# Mutating a minibinder against an Artemisia annua CaLB domain protein

A tryptophan in a loop was the most distinctive residue of this site, on a calcium-dependent lipid-binding (CaLB domain) family protein from Artemisia annua. The starting binder was a helical protein of 92 residues. All structures and binding effects here came from computational prediction, presumably reasonable guesses but never measurements.

Target: MKFSKLEIVLHSGKSLDDVKIFGTMDPYVVVWISGGGKETKALKTEVAKRGGCFPVWNYSMHFNISSTNNNYILFCEIKHAGHIVDRDIGQVQIPFKDLLAGDASGVNVSYPVKIWSGEVQGEIVLSHKFSRPEVNKKDSSGKVADRPKKTAD

Starting binder: MSEERKKTEEEMWELREKFREKLRALFESVLEEDAEIFRRDPEIQERFRRKLRKMFRRFMKAFGLSPEEFKKLLRLNREFIEELLERIFKEQ

Predicted starting complex, target first:
Amino acid sequence: MKFSKLEIVLHSGKSLDDVKIFGTMDPYVVVWISGGGKETKALKTEVAKRGGCFPVWNYSMHFNISSTNNNYILFCEIKHAGHIVDRDIGQVQIPFKDLLAGDASGVNVSYPVKIWSGEVQGEIVLSHKFSRPEVNKKDSSGKVADRPKKTAD
Amino acid sequence: MSEERKKTEEEMWELREKFREKLRALFESVLEEDAEIFRRDPEIQERFRRKLRKMFRRFMKAFGLSPEEFKKLLRLNREFIEELLERIFKEQ
């Protein structure tokens, strides 16, 4: 099975580790794919201002991919947007094996967040779908039909 | 538990740097907001103390440190900790 695109919707976080002493966290997620000795460019959600430990993003993004390999990993790094420096909240690593399972899609699937100590604290919820090459993206005259925003390959 | 091997000097130096990183992150979160509010608000100071204790526990567990090794780690970072405290508690 050959796919050319992975679409992701980063929905929300739940019970995330609170890395702030003052106030409420402003979480966002950095997403990339790693495998075969290389990484895609990272894509970022918008910041969930005052999202705290239960942020809601509902942010769509996609990656152009040249192949699907079970050894590839989707990385989601959750961070707090700081005034001076951002803080790491945790990370999710999802093997493509798990994303390709079934019909190569998932809706509102929860993934545990691993923090720096190796412990699991909280989860993120995302949906994903792999797409086959579109024969006519936008019509017969179209050249490049990738979404204009938040694209990485 | 008794299966944990003793850390080498080289390993302890590497952990010294990782520990500094975690300490810096906590102290900088105070400085990012307002150190003056931190100094005068006992509730915020208690939150900091709780997060510091939690970080210590997590660090010891993550890297398999005995209580003695953790005390050594604190000593290796003593001057660094003092500098961080000065930045938060000293006026001007």
């Amino acid at each position: 099975m050959k796919f050319s695109k992975l679409e992701i919707v980063l929905h929300s976080g739940k019970s995330l580790d609170d890395v702030k002493i003052f106030g409420t966290m402003d979480p966002y997620v950095v997403v990339w794919i790693s495998g075969g000795g290389k990484e895609t460019k990272a894509l970022k959600t918008e910041v969930a201002k005052r999202g705290g430990c239960f942020p809601v993003w509902n942010y769509s993004m996609h990656f152009n991919i040249s192949s699907t390999n079970n050894n590839y990993i989707l990385f989601c790094e959750i961070k707090h947007a700081g005034h001076i420096v951002d803080r790491d909240i945790g990370q999710v690593q999802i093997p493509f094996k798990d994303l390709l399972a079934g019909d190569a899609s998932g809706v509102n699937v929860s993934y545990p967040v691993k923090i720096w100590s190796g412990e699991v604290q909280g989860e993120i919820v995302l949906s994903h779908k792999f797409s086959r090459p579109e024969v006519n993206k936008k019509d017969s005259s179209g050249k490049v039909a990738d979404r204009p925003k938040k694209t990485a390959d | 538990m008794s299966e944990e091997r003793k850390k080498t000097e080289e390993e302890m130096w590497e952990l010294r740097e990782k520990f500094r990183e975690k300490l810096r992150a906590l102290f900088e979160s105070v400085l990012e907001e307002d150190a003056e509010i931190f100094r005068r608000d006992p509730e915020i100071q208690e939150r900091f103390r709780r997060k510091l204790r939690k970080m210590f526990r997590r660090f010891m567990k993550a890297f398999g440190l005995s209580p003695e090794e953790f005390k050594k780690l604190l000593r290796l970072n003593r001057e660094f900790i003092e500098e961080l405290l000065e930045r938060i508690f000293k006026e001007q």

The target's tryptophan, W116, lay between I115 and S117, near the acidic E119. Another loop ran from D17 to F22, mixing charged and hydrophobic side chains, and a strand supplied R87. Each candidate was built from and compared with the baseline, the best design up to that point.

## 1. Position 29

The mutation was S to L at position 29, in the binder's first helix, where serine had only grazed target I21 and R87. The prediction was a better binder. Leucine settled against target K20, I21 and R87, probably supplying nonpolar surface that serine lacked. This became the baseline.

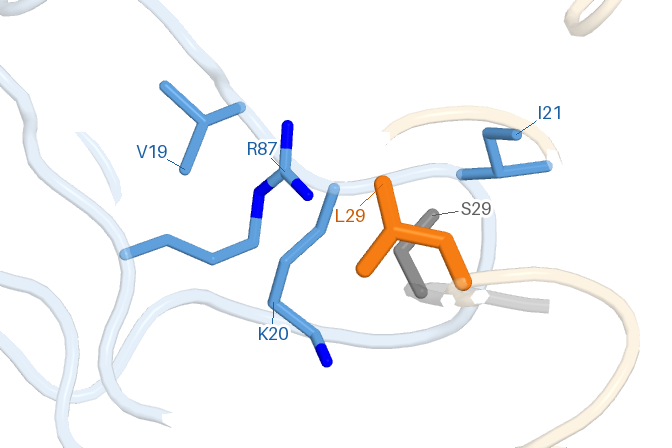
S to L at position 29 near target V19, K20, I21 and R87, with the old side chain gray, the new one orange and target residues blue. Throughout, dashed lines are the polar contacts of just the one model drawn; only those that persist from model to model count as bonds in the text.

## 2. Positions 55, 58 and 62

The third helix received M to Y at position 55, R to H at 58 and A to H at 62. Methionine had touched target W116, and alanine S117. Arginine had formed salt bridges with target D17 and E119 while lying along I115, W116 and S117.

Predicted binding trailed the baseline by far, and no reliable complex emerged. Losing arginine's charge was a plausible cause, but could not be separated from the other mutations. All were discarded.

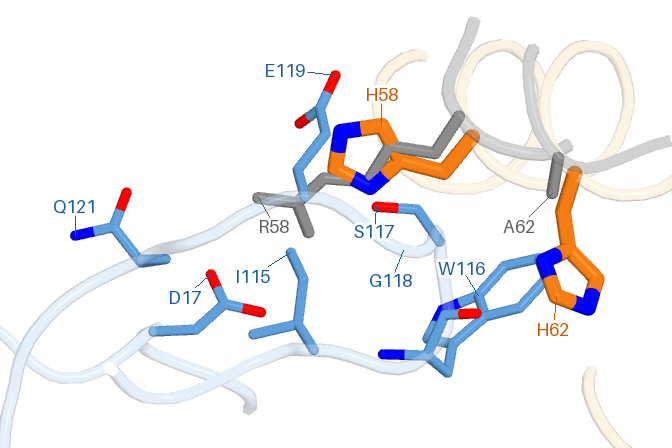
R to H at 58 and A to H at 62, near target D17, W116, S117 and E119.

## 3. Position 33

E to D at position 33 shortened a first-helix residue that had paired with target K20 and touched F22. It produced about equivalent predicted binding. Aspartate kept the F22 contact but lost the salt bridge, suggesting that this pairing contributed little. The baseline stayed.

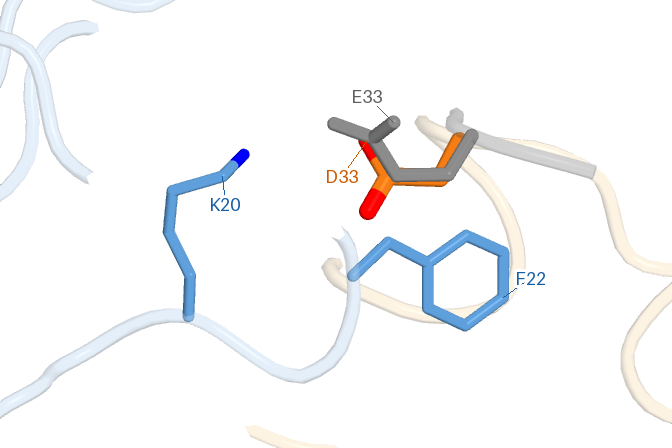
E to D at position 33, near target K20 and F22.

## 4. Position 58

R to I at position 58 replaced the arginine that had bridged target D17 and E119 and lain along I115 to S117. The candidate was expected to grip much less firmly, and could not be placed with confidence. Short, uncharged isoleucine presumably could not serve an acidic pocket that suited a long, positive side chain. Arginine stayed.

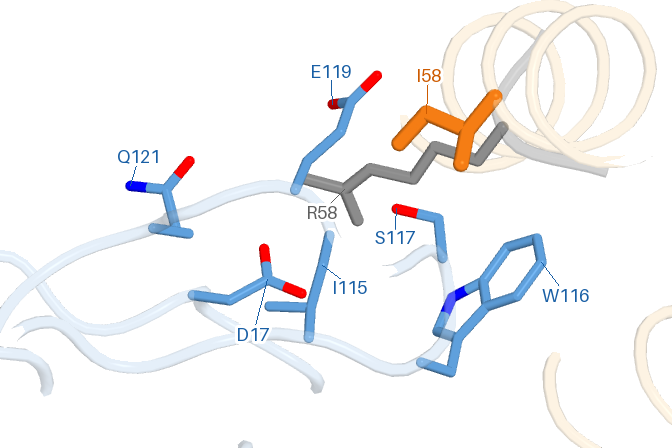
R to I at position 58, near target D17, W116 and E119.

## 5. Position 44

I to L at position 44 altered a third-helix residue that had rested on target F22. This candidate was modelled to bind more tightly. Leucine reached both target I21 and F22, and binder F38 also met F22, although binder E33 lost its salt bridge. Branching farther from the backbone probably fitted this hydrophobic pair better. This became the baseline.

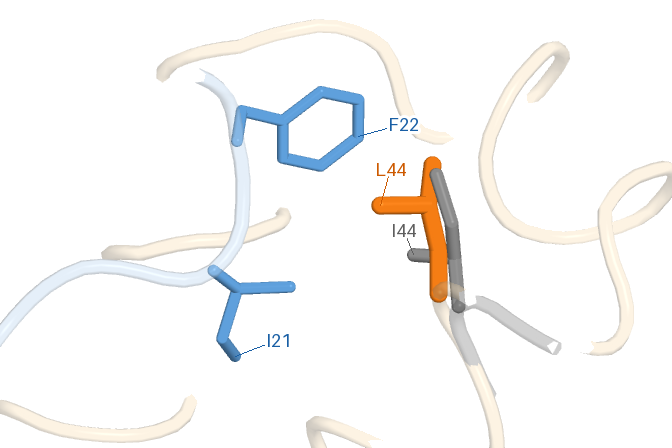
I to L at position 44, near target I21 and F22.

## 6. Position 51

The mutation was K to Y at position 51, in the third helix. Lysine had hydrogen-bonded to the backbone of target D18 and K20 and lain against K20 and I21. The candidate likely ranked far below the baseline as a binder.

Tyrosine kept the D18 bond and touched target V19 and I21, but lost K20. Binder I37 left target F22 and binder L44 left I21, while binder K61 gained a salt bridge to E119. A rigid ring apparently could not replace lysine's flexible reach to the loop backbone. Lysine stayed.

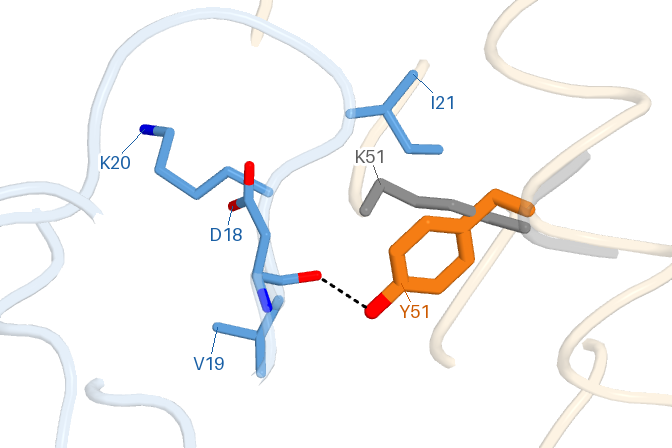
K to Y at position 51, near target D18, V19, K20 and I21.

## 7. Positions 22, 44 and 59

This candidate combined K to R at position 22, L to E at 44 and F to L at 59. The lysine and phenylalanine had flanked target W116, and the leucine had covered I21 and F22. The prediction was a far worse binder, without a dependable arrangement on the target. A charge facing hydrophobic residues was one suspect, and a lost ring beside W116 another. None was kept.

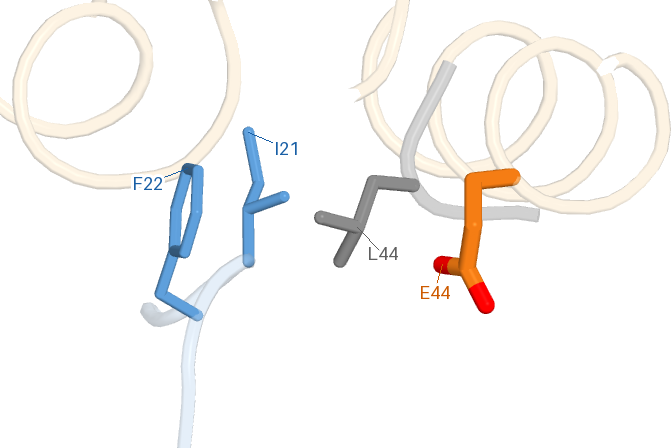
L to E at position 44, laid onto the earlier design's pose, near target I21 and F22.

## 8. Positions 29, 33 and 38

The mutations were L to F at position 29, E to Y at 33 and F to Y at 38, the last in the second helix. Leucine had touched target I21 and R87, and the other two F22. Computed binding fell far short of the baseline.

Binder F29 only brushed target F22, Y33 made no lasting contact, and Y38 moved to I21. Binder E32 lost its salt bridge to target R87, and L44 lost I21. The added bulk may have displaced the loop. The set was dropped.

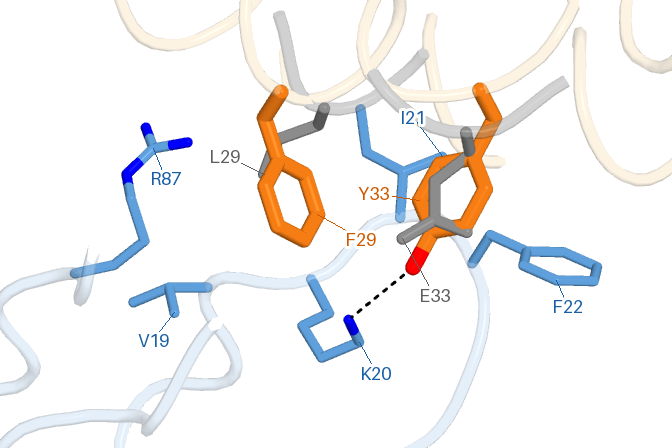
L to F at 29 and E to Y at 33, near target K20, I21, F22 and R87.

## 9. Position 28

E to Y at position 28 changed a first-helix residue that had skimmed target R87. Predicted binding was about equivalent to the baseline's. Tyrosine made equally faint contact, so the position seemed peripheral. It was not adopted.

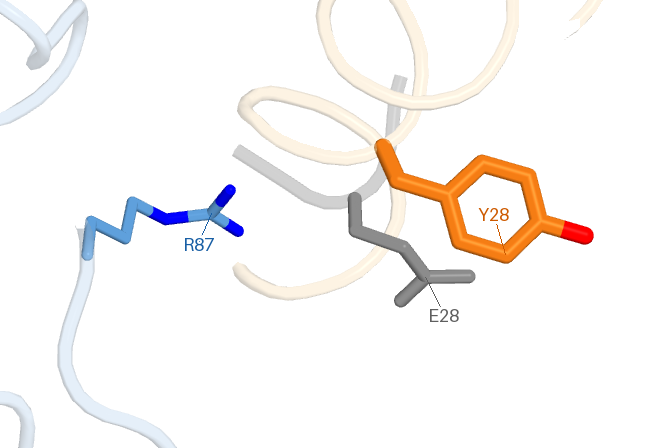
E to Y at position 28, near target R87.

## 10. Position 38

F to L at position 38 removed a ring that had rested against target F22. It yielded a binder expected to grip far less firmly. Leucine still touched F22 and binder E33 regained its salt bridge, but binder L44 lost target I21 and K51 no longer lay against K20. Phenylalanine's particular shape probably helped seat the loop, and it stayed.

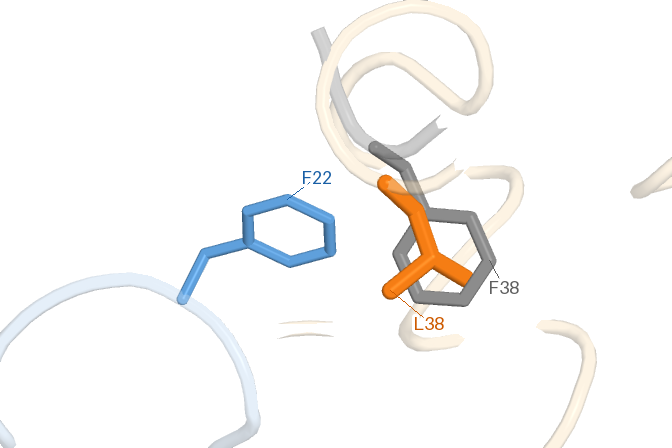
F to L at position 38, near target F22.

## 11. Position 29

L to F at position 29, now alone, enlarged the residue against target I21 and R87. The candidate was predicted to bind more loosely. Phenylalanine touched target V19, K20 and R87, but neither it nor binder L44 held I21, although the E33 salt bridge returned. Taken with serine's result, this suggested a space suited to a medium-sized hydrophobic residue. Leucine stayed.

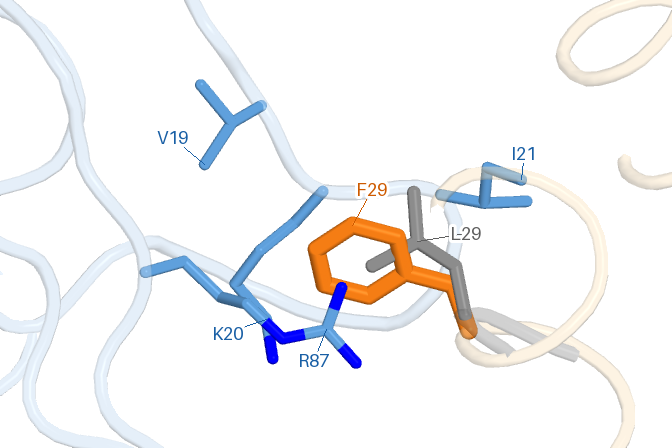
L to F at position 29, near target V19, K20, I21 and R87.

## 12. Positions 22, 25 and 83

The mutations were K to R at position 22, A to I at 25 and E to S at 83. Lysine had touched target W116, and the alanine's backbone had hydrogen-bonded to R87. The glutamate, in the fourth helix, had no persistent target contact.

The candidate likely ranked above the baseline as a binder. Arginine stayed on W116, isoleucine only grazed R87, serine remained uninvolved, and binder E33 paired again with target K20. Arginine's flat charged group can stack on tryptophan, but the contacts did not clearly explain the gain and no mutation was isolated. All three entered the baseline.

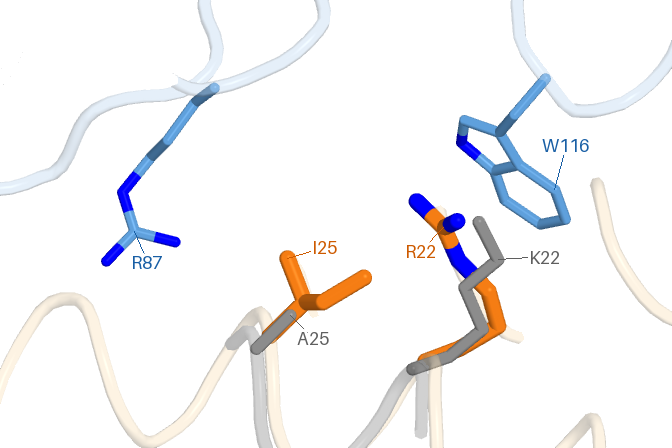
K to R at 22 and A to I at 25, near target R87 and W116.

## 13. Positions 22, 51 and 59

This candidate carried R to K at position 22, K to R at 51 and F to Y at 59. Binder residues 22 and 59 had touched target W116, while 51 had engaged D18, K20 and I21. The prediction was a much worse binder.

The W116 contacts and backbone hydrogen bonds survived. Binder R51 no longer lay against target K20, E33 lost its salt bridge, and V30 gained contact with F22. These modest shifts did not explain so large a loss. The baseline stayed.

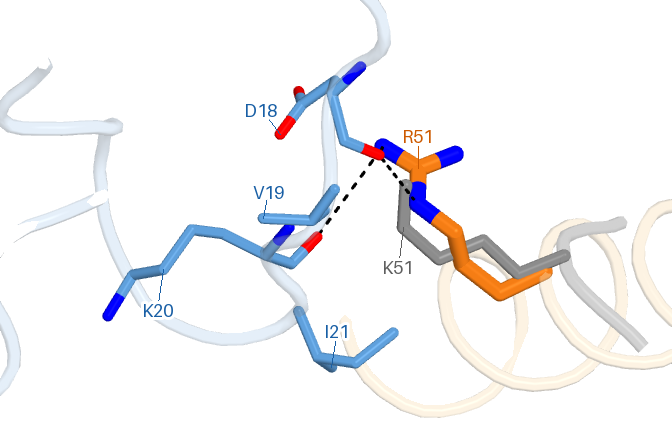
K to R at position 51, near target D18, V19, K20 and I21.

## 14. Position 65

L to I at position 65 altered a binder loop residue with no regular target contact. Predicted binding resembled the baseline's. Isoleucine also stayed clear of the target, which probably explained the indifference. It was not kept.

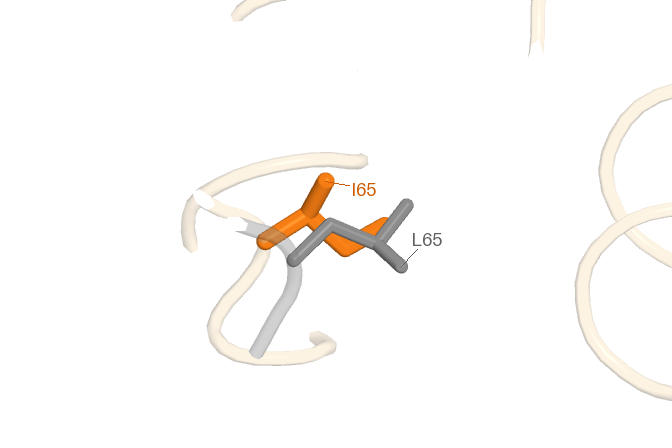
L to I at position 65, with no target residue close enough to draw.

## 15. Positions 32, 48 and 51

The mutations were E to L at position 32, F to K at 48 and K to V at 51. Glutamate had paired with target R87, phenylalanine had covered I21, and lysine had bonded to the D18 and K20 backbone. Together they produced far looser predicted binding and no trustworthy complex. Each removed chemistry matched to its partner, so any could have contributed. All were discarded.

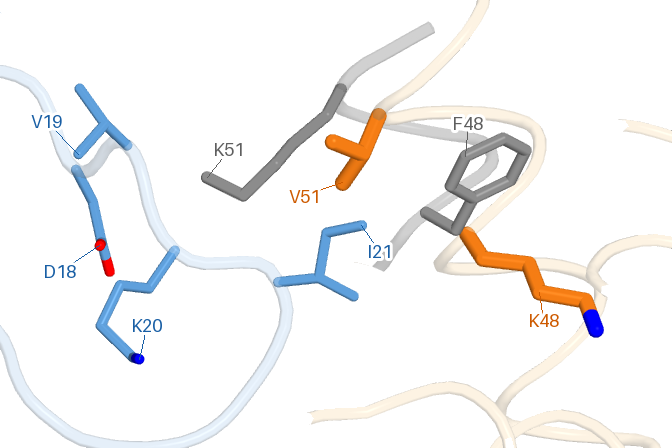
K to V at 51 and F to K at 48, near target D18, K20 and I21.

## 16. Positions 22, 33 and 34

This candidate combined R to Q at position 22, E to L at 33 and D to N at 34. Arginine had touched target W116, glutamate K20 and F22, and the loop aspartate had brushed F22. It was expected to grip much less firmly.

Glutamine kept W116 and leucine kept F22, but the K20 salt bridge vanished and asparagine made no stable contact. Binder I37 lost target F22 and L44 lost I21, so a poorly seated loop was a possible cause. None was retained.

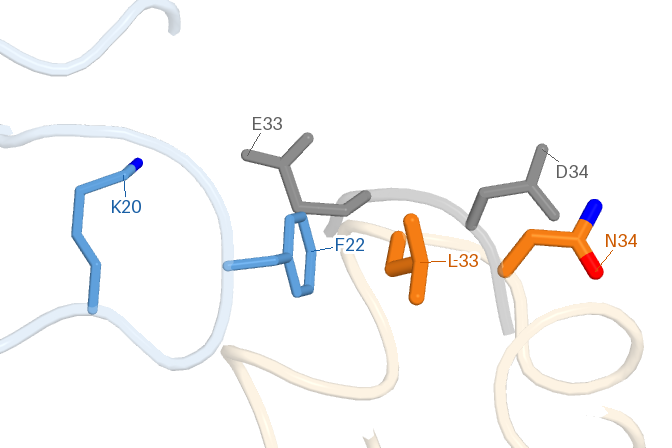
E to L at 33 and D to N at 34, near target K20 and F22.

## 17. Position 47

R to K at position 47 changed a third-helix residue that had hydrogen-bonded to the backbone of target I21. The candidate was modelled to bind much like the baseline. Lysine paired with target D18, bonded to the K20 backbone and touched I21, while binder E33 lost its salt bridge. Either positive residue apparently suited this spot. Arginine stayed.

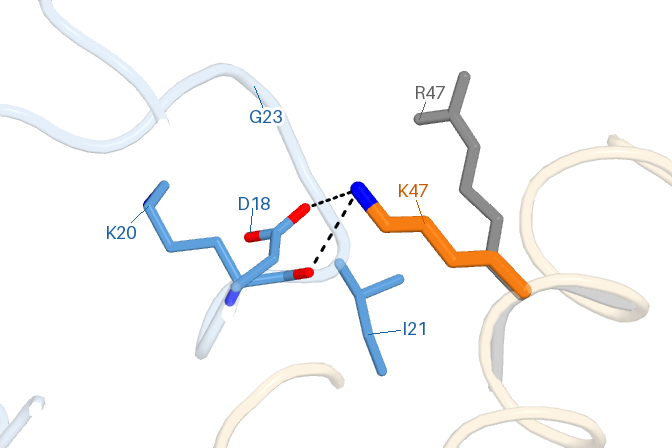
R to K at position 47, near target D18, K20, I21 and G23.

## 18. Position 37

I to T at position 37 changed a second-helix residue resting on target F22. The candidate likely ranked alongside the baseline as a binder. Threonine kept the contact, and binder D34 met F22 as F38 left it, perhaps compensating. The mutation was not adopted.

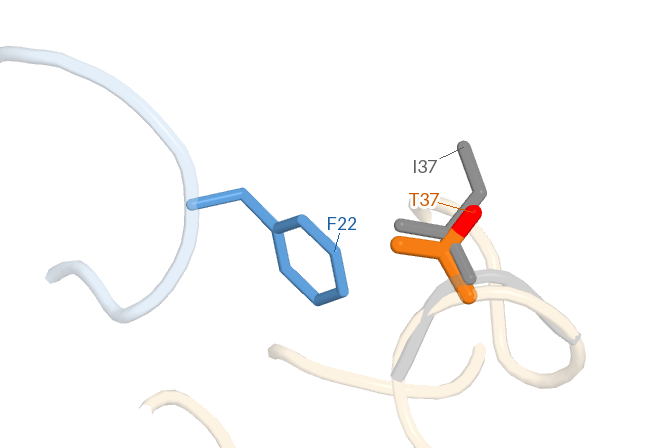
I to T at position 37, near target F22.

## What the target wanted

Candidate 12 was the best design, with a confidently modelled interface and far better predicted binding than the start. It carried K to R at position 22, A to I at 25, S to L at 29, I to L at 44 and E to S at 83.

Final binder: MSEERKKTEEEMWELREKFRERLRILFELVLEEDAEIFRRDPELQERFRRKLRKMFRRFMKAFGLSPEEFKKLLRLNREFIESLLERIFKEQ

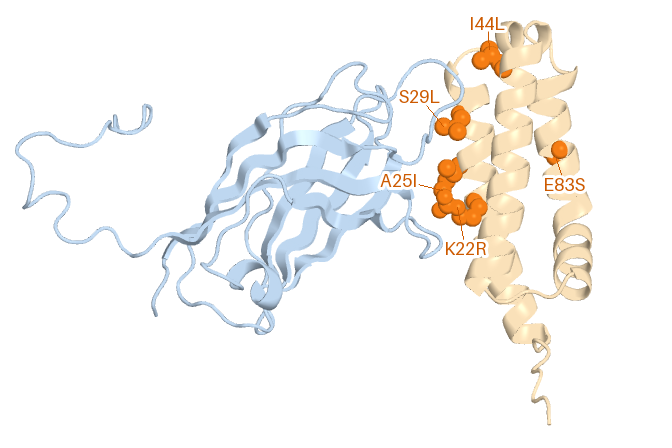
The final complex, with the target pale blue, the binder pale orange and side chains that differ from the start as orange spheres.

The predictions favored closely fitted hydrophobic residues around target I21 and F22: leucine at binder positions 29 and 44 and phenylalanine at 38. Binder F48 also covered I21 but was never mutated alone. Several losing candidates broke the contact between binder L44 and target I21.

They also favored long, positive side chains: binder R58 for target D17 and E119, and K51 for the D18 and K20 backbone. Target W116 was enclosed by binder R22, M55, R58 and F59, of which only R58 was tested alone.

Binder positions 28, 37, 47 and 65 tolerated the mutations tried, and the salt bridge from binder E33 to target K20 did not track predicted binding. The predictions argued against aromatic rings at 29 or 51, a smaller residue at 38, and giving up the arginine at 58.